Client: The target is a TIGR02391 family protein from Streptomyces: MIDEAETAKEGAVPRFAPAQMHPVVWTAAAAHWTTHQYRVAVREASEALTVHWKTKLGRHDVDDTPFWQQTLSSGAPEPGKPKLAWPGDPVAKTIRSMRGGLEPLGKALSYLATGLNLTVRNVTTHTRDELSEQEGMERLAAYSYFARLLDKCEVRRADESASVAGPPEATGHLPVR

The starting minibinder is: SESEEFQLRLFALLGLLPALRAAADADDDDDDSEDVSEALDFVSSEVEELVESLSPEELSEFAEEYRRVRRYFRELRR

In silico complex, binder last:
């Protein structure tokens, strides 16, 4: 390897560093990525991120697309259906408060989830070309970024005394701590 | 590590902008332009922060990627 013969070759093709990627995304993608299966790596990262959050929120009752739509939608959470909401830093440039609060960023997250998942599907239906390494890097990086935004969200649950005026314990279920 | 984090952010933007386009195109209500605009404002803030953090060398090295980001941005605002 005569690497000292080309002092400028390192700067020609930028590469992101896997160590900087969100661990849920990279752990799912790594084995496929290293075998040049870029489409599969991106799909596995997308699925792993969804499973990760379904597990954290206890939402194995719902398919992946409606999971993201419900979890990132505006409005108050329903019992057993927690939501993720941006933590409400009104001074941040990415938060718009002029329209009655922080819901605009939540809508952006919902749009990102929808769009990212569509890009996984559209690759399989729109072109027979394999996903290039560059395209794969872009999509993985986007999922990593999305995953880090999700990590910053607050989980909001409808858990305040289980709806004080709710039905009596007619179900016979005892609260488990 | 700043250079690696910059690369990751730049590639993330290159992946996010087409995703926003796909979401906007899939919307049956045609033009919830306020929701798309809000998503674009969020992404725009990320682009501005990224550009402000670039050294002249980094901007030169990633000029093509940055140009692609700006092109997507203009197209989404139509």
């Amino acid at each position: 390897m005569i690497d000292e013969a080309e002092t400028a070759k390192e700067g020609a093709v930028p590469r992101f560093a896997p160590a900087q990627m969100h661990p849920v995304v990279w752990t799912a993608a790594a084995a496929h990525w290293t075998t040049h299966q870029y489409r599969v790596a991106v799909r596995e990262a997308s699925e792993a991120l969804t499973v990760h959050w379904k597990t954290k929120l206890g939402r194995h009752d719902v398919d992946d697309t409606p999971f993201w739509q419900q979890t990132l939608s505006s409005g108050a959470p329903e019992p057993g259906k927690p939501k993720l909401a941006w933590p409400g830093d009104p001074v941040a440039k990415t938060i718009r408060s002029m329209r009655g609060g922080l819901e605009p960023l939540g809508k952006a997250l919902s749009y990102l989830a929808t769009g990212l998942n569509l890009t996984v599907r559209n690759v399989t239906t729109h072109t027979r070309d394999e996903l290039s390494e560059q395209e794969g890097m872009e999509r993985l990086a986007a999922y990593s970024y999305f995953a880090r935004l999700l990590d910053k969200c607050e989980v909001r649950r409808a858990d305040e005394s289980a709806s004080v005026a709710g039905p009596p314990e007619a179900t016979g279920h005892l609260p488990v701590r | 590590s700043e250079s690696e984090e910059f690369q990751l952010r730049l590639f993330a933007l290159l992946g996010l902008l087409p995703a926003l386009r796909a979401a906007a195109d899939a919307d049956d209500d045609d033009d919830d332009s306020e929701d798309v605009s809000e998503a674009l404002d969020f992404v725009s803030s990320e682009v501005e922060e990224l550009v402000e953090s670039l050294s002249p060398e980094e901007l030169s090295e990633f000029a093509e990627e940055y140009r692609r980001v700006r092109r997507y941005f203009r197209e989404l605002r139509r």

Consultant: All the structures and outcomes we discuss come from computation, with no experimental test behind them.

Client: What happens with binder Phe42 to Leu? The phenylalanine rests against target Leu105, Ala108, Leu112 and Leu149.

Consultant: Predicted binding is improved, and this mutant becomes the incumbent. Leucine keeps only target Leu105, so contacts don't explain the gain. Perhaps a smaller hydrophobic side chain lets the helix settle more comfortably.

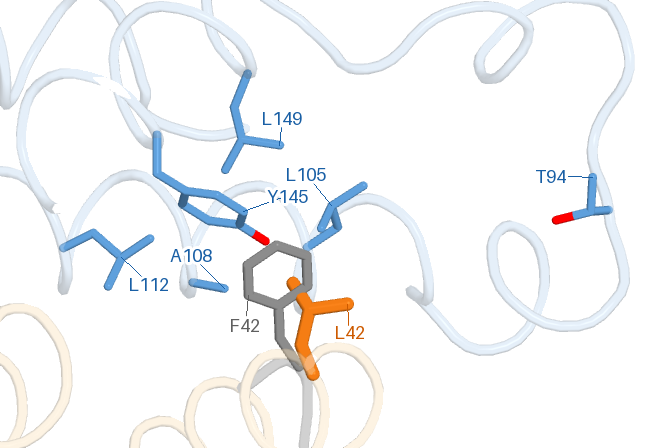
Phe42 to Leu near target Leu105, Ala108 and Leu112, with the old side chain gray, the new one orange and target residues blue. Throughout, dashed lines are the polar contacts of just the one model drawn; some don't hold up in repeat predictions, and the text doesn't count them.

Client: And Ser37 to Gln with Glu65 to Ser? The serine has no lasting target contact, and the glutamate grazes target Gln134.

Consultant: That is a large predicted loss. Neither new residue holds a contact, and the binder shifts, its first helix leaving target Arg15, Ala17 and Leu118. Which swap causes this is unclear.

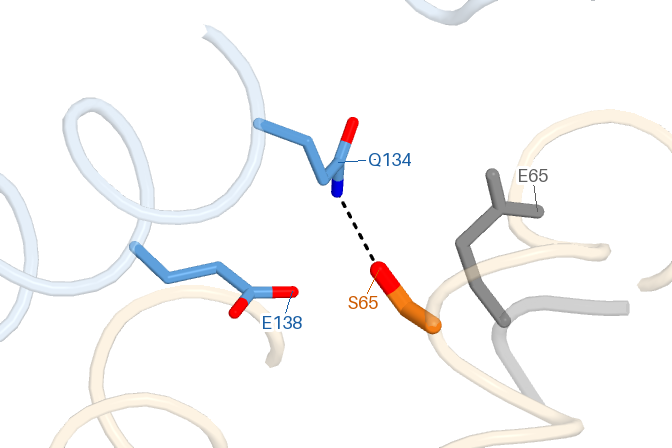
Glu65 to Ser near target Gln134 and Glu138.

Client: What about Leu20 to Ile, Val36 to Lys and Ser45 to Gly? Leu20 meets target Leu112, Val36 meets target Tyr111, and Ser45 has no steady partner.

Consultant: Computed binding goes up, and all three swaps carry forward. Ile20 touches both target residues, Lys36 stays against Tyr111, and Gly45 remains free. Target Tyr111 trades its hydrogen bond with binder Asp27 for one with the backbone of binder Ala24, while target Lys107 switches salt bridges from binder Asp35 to Glu34. A better fit around the tyrosine may be responsible, though no swap can take sole credit.

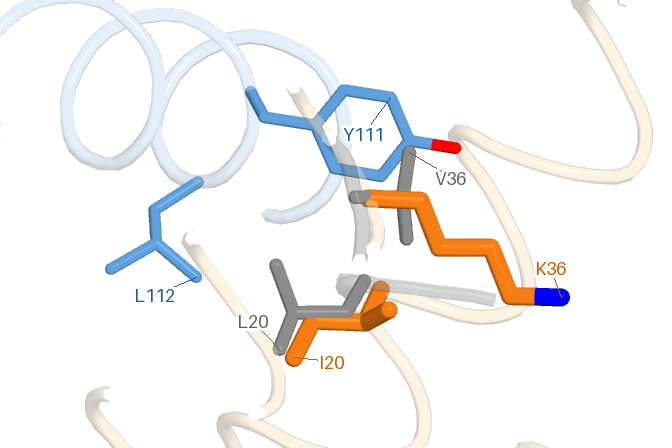
Leu20 to Ile and Val36 to Lys beside target Tyr111 and Leu112.

Client: Suppose we combine Glu4 to Arg, Leu14 to Tyr and Glu38 to Lys. The originals touch, respectively, target Ala17, Glu138, and Pro104 with Ala108.

Consultant: Predicted affinity is much lower, and no reliable binding arrangement emerges. A lysine near target Arg99 and Lys107 could be repelled, but either other swap might be at fault.

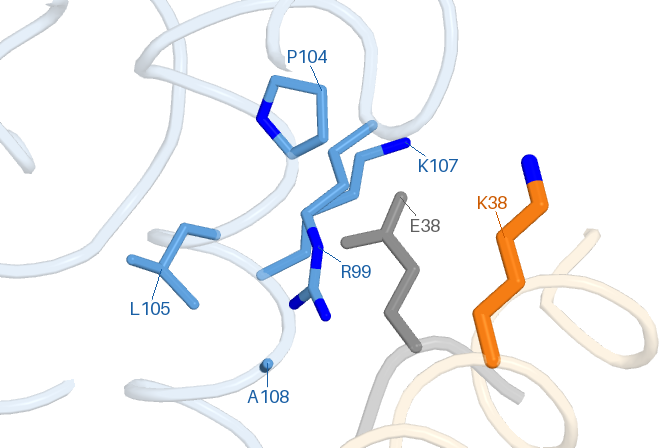
Glu38 to Lys, overlaid on the earlier pose, near target Arg99, Pro104, Lys107 and Ala108.

Client: How does Ile20 to Val fare? The isoleucine nestles against target Tyr111 and Leu112.

Consultant: It is predicted to be harmful. Valine, one carbon shorter, only brushes those residues, suggesting that this hydrophobic patch needs the longer reach.

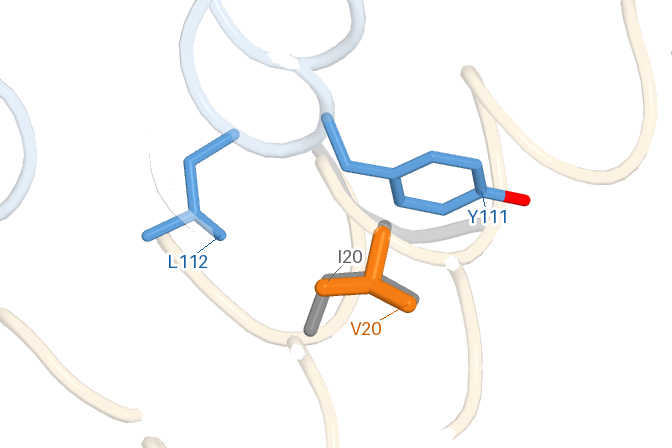
Ile20 to Val beside target Tyr111 and Leu112.

Client: Take Pro18 to Met with Glu46 to Tyr. The proline skims target Thr119, while the glutamate lies against target Tyr145 and hydrogen-bonds to it.

Consultant: Computed binding goes down sharply, leaving the binder's placement uncertain. A bulky ring might disrupt that hydrogen bond, or replacing proline might reshape the first helix.

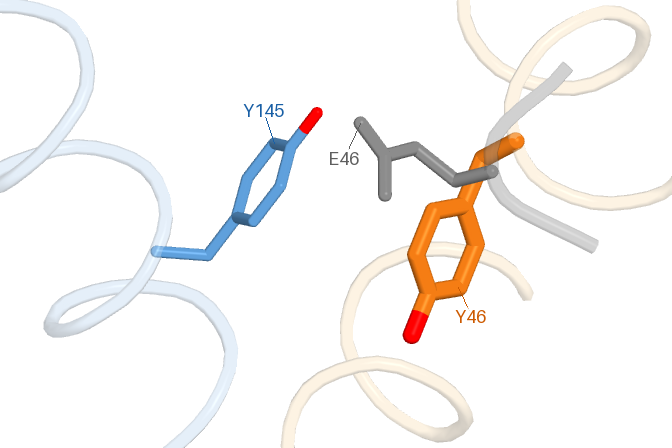
Glu46 to Tyr, overlaid on the earlier pose, beside target Tyr145.

Client: What of Arg9 to Glu? This arginine makes no sustained contact with the target.

Consultant: The result is a heavy predicted loss, with no trustworthy complex. Interface contacts can't explain it. Reversing a charge in this already acidic binder may unsettle its fold.

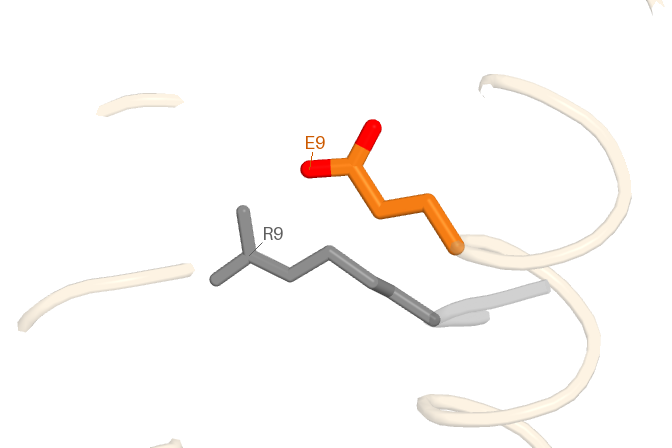
Arg9 to Glu, overlaid on the earlier pose, with no target residue near enough to draw.

Client: And Phe11 to Trp? The ring sits among target Arg15, Gln134, Met137 and Glu138.

Consultant: Predicted binding is greatly reduced. Tryptophan retains only Glu138 of those, and the binder moves, losing the hydrogen bond from its Gln7 to the backbone of target Pro14. The larger ring probably fits this site poorly.

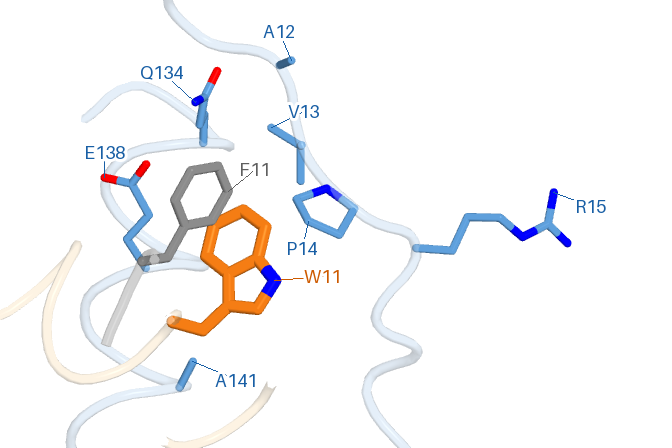
Phe11 to Trp near target Arg15, Gln134 and Glu138.

Client: Consider Leu8 to Phe with Phe11 to Arg. Leu8 contacts target Gln20, Met21 and Ala141, and Phe11 occupies the site just described.

Consultant: Predicted affinity is lower. Phe8 adds target Phe16, but Arg11 brings positive charge close to target Arg15, and binder Gln7 again loses its bond to target Pro14. Repulsion is plausible, although the swaps aren't separated.

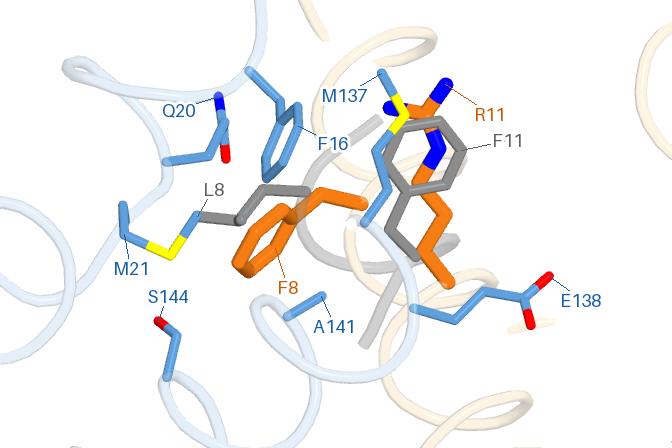
Leu8 to Phe and Phe11 to Arg among target Phe16, Gln20, Met21, Met137 and Glu138.

Client: What about Gln7 to Glu with Ser33 to Asn? The glutamine hydrogen-bonds to the backbone of target Pro14 and Arg15, and the serine lightly touches target Tyr111.

Consultant: Together they are predicted to be very harmful, and the docking becomes unreliable. Glutamate cannot donate hydrogen bonds to backbone carbonyls as glutamine can, which may matter, though Asn33 could contribute.

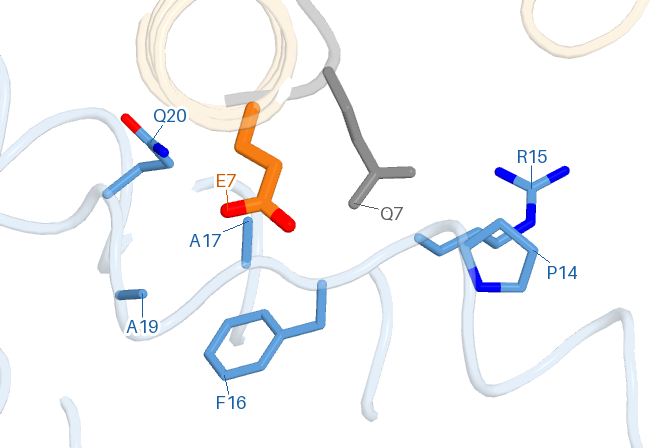
Gln7 to Glu, overlaid on the earlier pose, near target Pro14, Arg15 and Phe16.

Client: How about Ala39 to Glu? The alanine lies against target Ala108 and Tyr111.

Consultant: Computed binding goes far down, with no dependable placement. The helices probably approach too closely here for a longer, charged side chain.

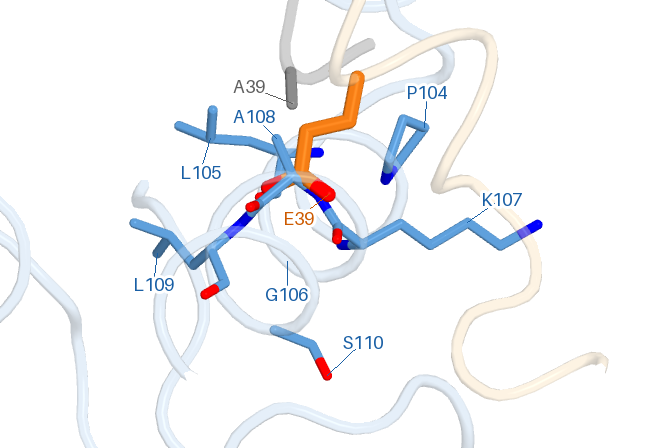
Ala39 to Glu, overlaid on the earlier pose, near target Pro104, Lys107 and Ala108.

Client: Now Phe11 to Pro, Lys36 to Leu and Glu38 to Ala. Phe11 sits by target Arg15 and Met137, Lys36 by target Tyr111, and Glu38 by target Pro104 and Ala108.

Consultant: That makes a predicted loss. Leu36 keeps its contact and Ala38 adds target Lys107, but Pro11 touches only target Glu138. Proline is the likeliest cause, since it removes the aromatic ring and tends to distort helices.

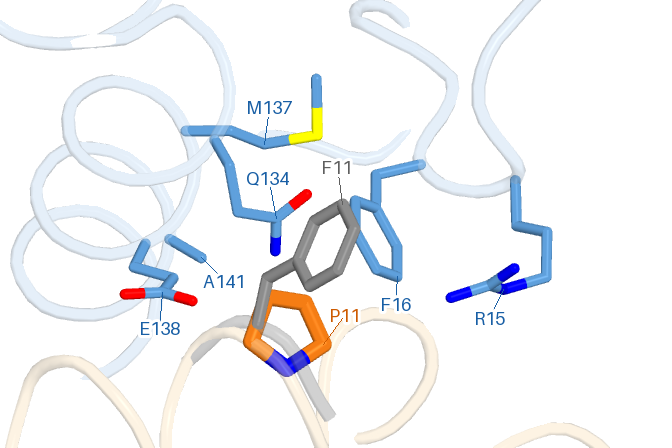
Phe11 to Pro near target Arg15, Gln134, Met137 and Glu138.

Client: And Ala26 to Val with Glu38 to Trp? The alanine just reaches target Leu118, and the glutamate leans on target Pro104 and Ala108.

Consultant: Predicted binding is severely reduced, and no convincing complex forms. Tryptophan may crowd the target helix, or the branched valine may disturb the binder's own.

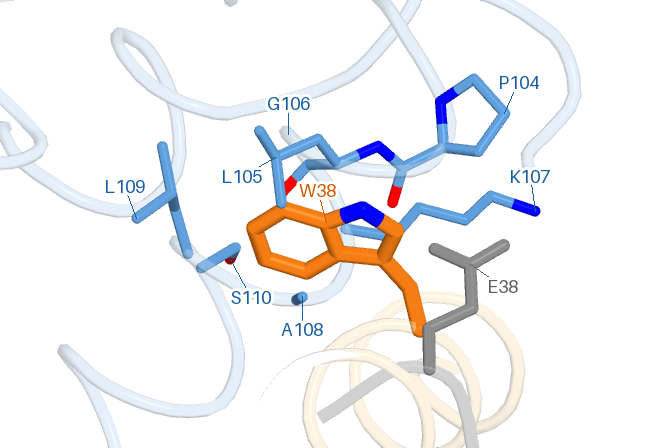
Glu38 to Trp, overlaid on the earlier pose, near target Pro104, Lys107 and Ala108.

Client: What comes of Glu4 to Tyr, Leu8 to Glu and Ala19 to Leu? Glu4 touches target Ala17, Leu8 target Gln20, Met21 and Ala141, and Ala19 target Gly115 and Leu116.

Consultant: Predicted affinity is far lower, despite new contacts. Tyr4 spreads over target Pro14, Arg15, Phe16 and Gln20, Glu8 hydrogen-bonds to target Ser144 and forms a salt bridge with target Arg148, and Leu19 keeps the alanine's partners. These may not repay the lost leucine packing at position 8, or Leu19 may wedge the helices apart.

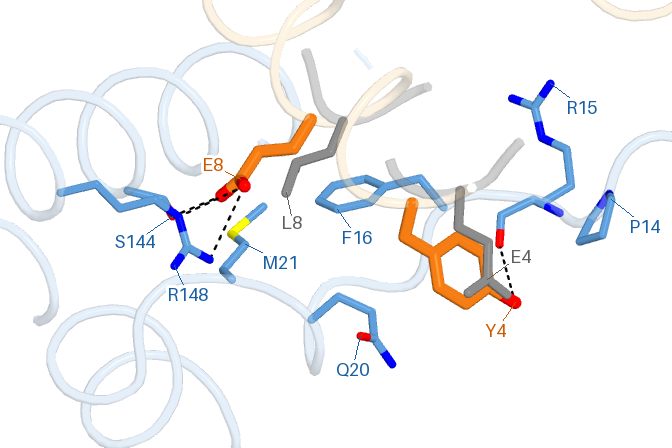
Leu8 to Glu and Glu4 to Tyr near target Arg15, Phe16, Ser144 and Arg148.

Client: What about Glu38 to Ala with Glu49 to Asp? Glu38 rests on target Pro104 and Ala108, while Glu49 has no regular partner.

Consultant: The pair is predicted to be helpful, giving a new incumbent. Ala38 fits against target Lys107 and Ala108, and Asp49 forms a salt bridge with target Lys93. Closer packing, the charge pair or both could account for it.

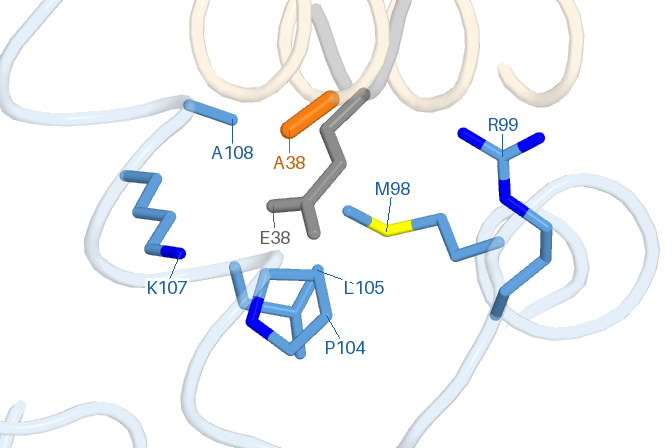
Glu38 to Ala near target Pro104, Lys107 and Ala108.

Client: And Arg9 to Glu on this incumbent? The arginine still has no steady target contact.

Consultant: Again the predicted loss is large and the placement unresolved. The repeat suggests an indirect role for this arginine, perhaps in the binder's structure or charge balance.

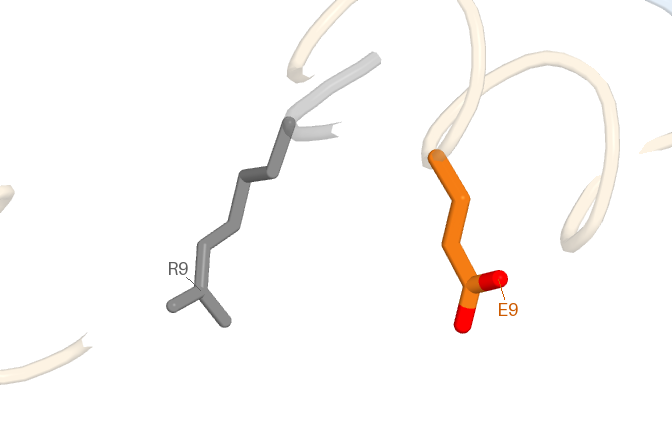
Arg9 to Glu, overlaid on the preceding design's pose, with no target residue close enough to show.

Client: How does Arg68 to Phe do? The arginine forms a salt bridge with target Glu138.

Consultant: Computed binding goes down steeply, without a credible bound arrangement. Phenylalanine cannot pair with the glutamate's charge, so the lost bridge is the probable reason.

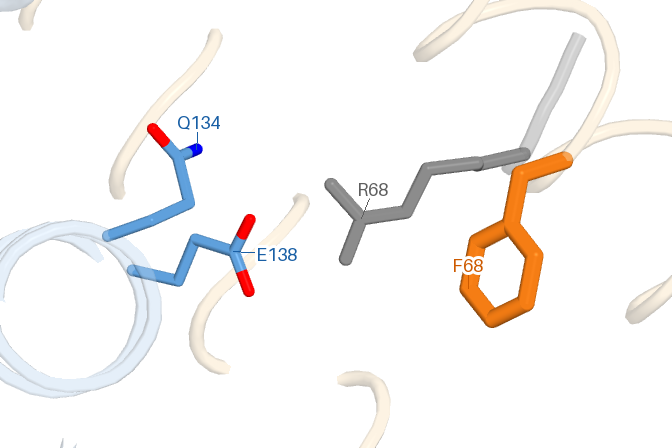
Arg68 to Phe, overlaid on the earlier pose, near target Gln134 and Glu138.

Client: Which design comes out best?

Consultant: The incumbent, carrying Leu20 to Ile, Val36 to Lys, Glu38 to Ala, Phe42 to Leu, Ser45 to Gly and Glu49 to Asp. Its predicted binding is far better than the starting design's, and its interface is confidently modelled.

Its sequence is: SESEEFQLRLFALLGLLPAIRAAADADDDDDDSEDKSAALDLVSGEVEDLVESLSPEELSEFAEEYRRVRRYFRELRR

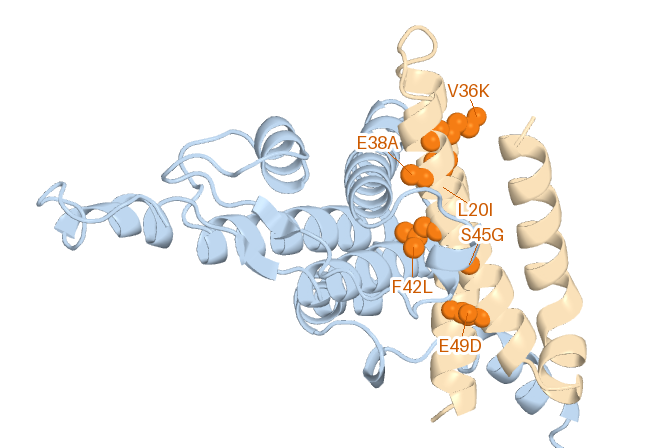
The whole final complex, with the target pale blue, the binder pale orange and side chains that differ from the start as orange spheres.

Client: So what does this target want from a binder?

Consultant: The predictions favor well-fitted hydrophobic side chains along the binder's first helix: Leu8 by target Met21, Phe11 by target Arg15 and Met137, and Ile20 against target Tyr111 and Leu112. On the second helix, they favor leucine over phenylalanine at 42 and alanine at 39, facing target Ala108, and probably at 38 too.

Around that core, the favored design pairs binder Arg68 with target Glu138, binder Asp49 with target Lys93, and binder Glu46 with target Tyr145, and keeps binder Gln7 beside target Arg15. Of these, only Arg68 is swapped alone, so the others are less certain.

In the binder, the predictions argue against tryptophan at 11, valine at 20, glutamate at 39 or 9, and giving up the charge at 68. Fit appears to matter more than simply adding contacts.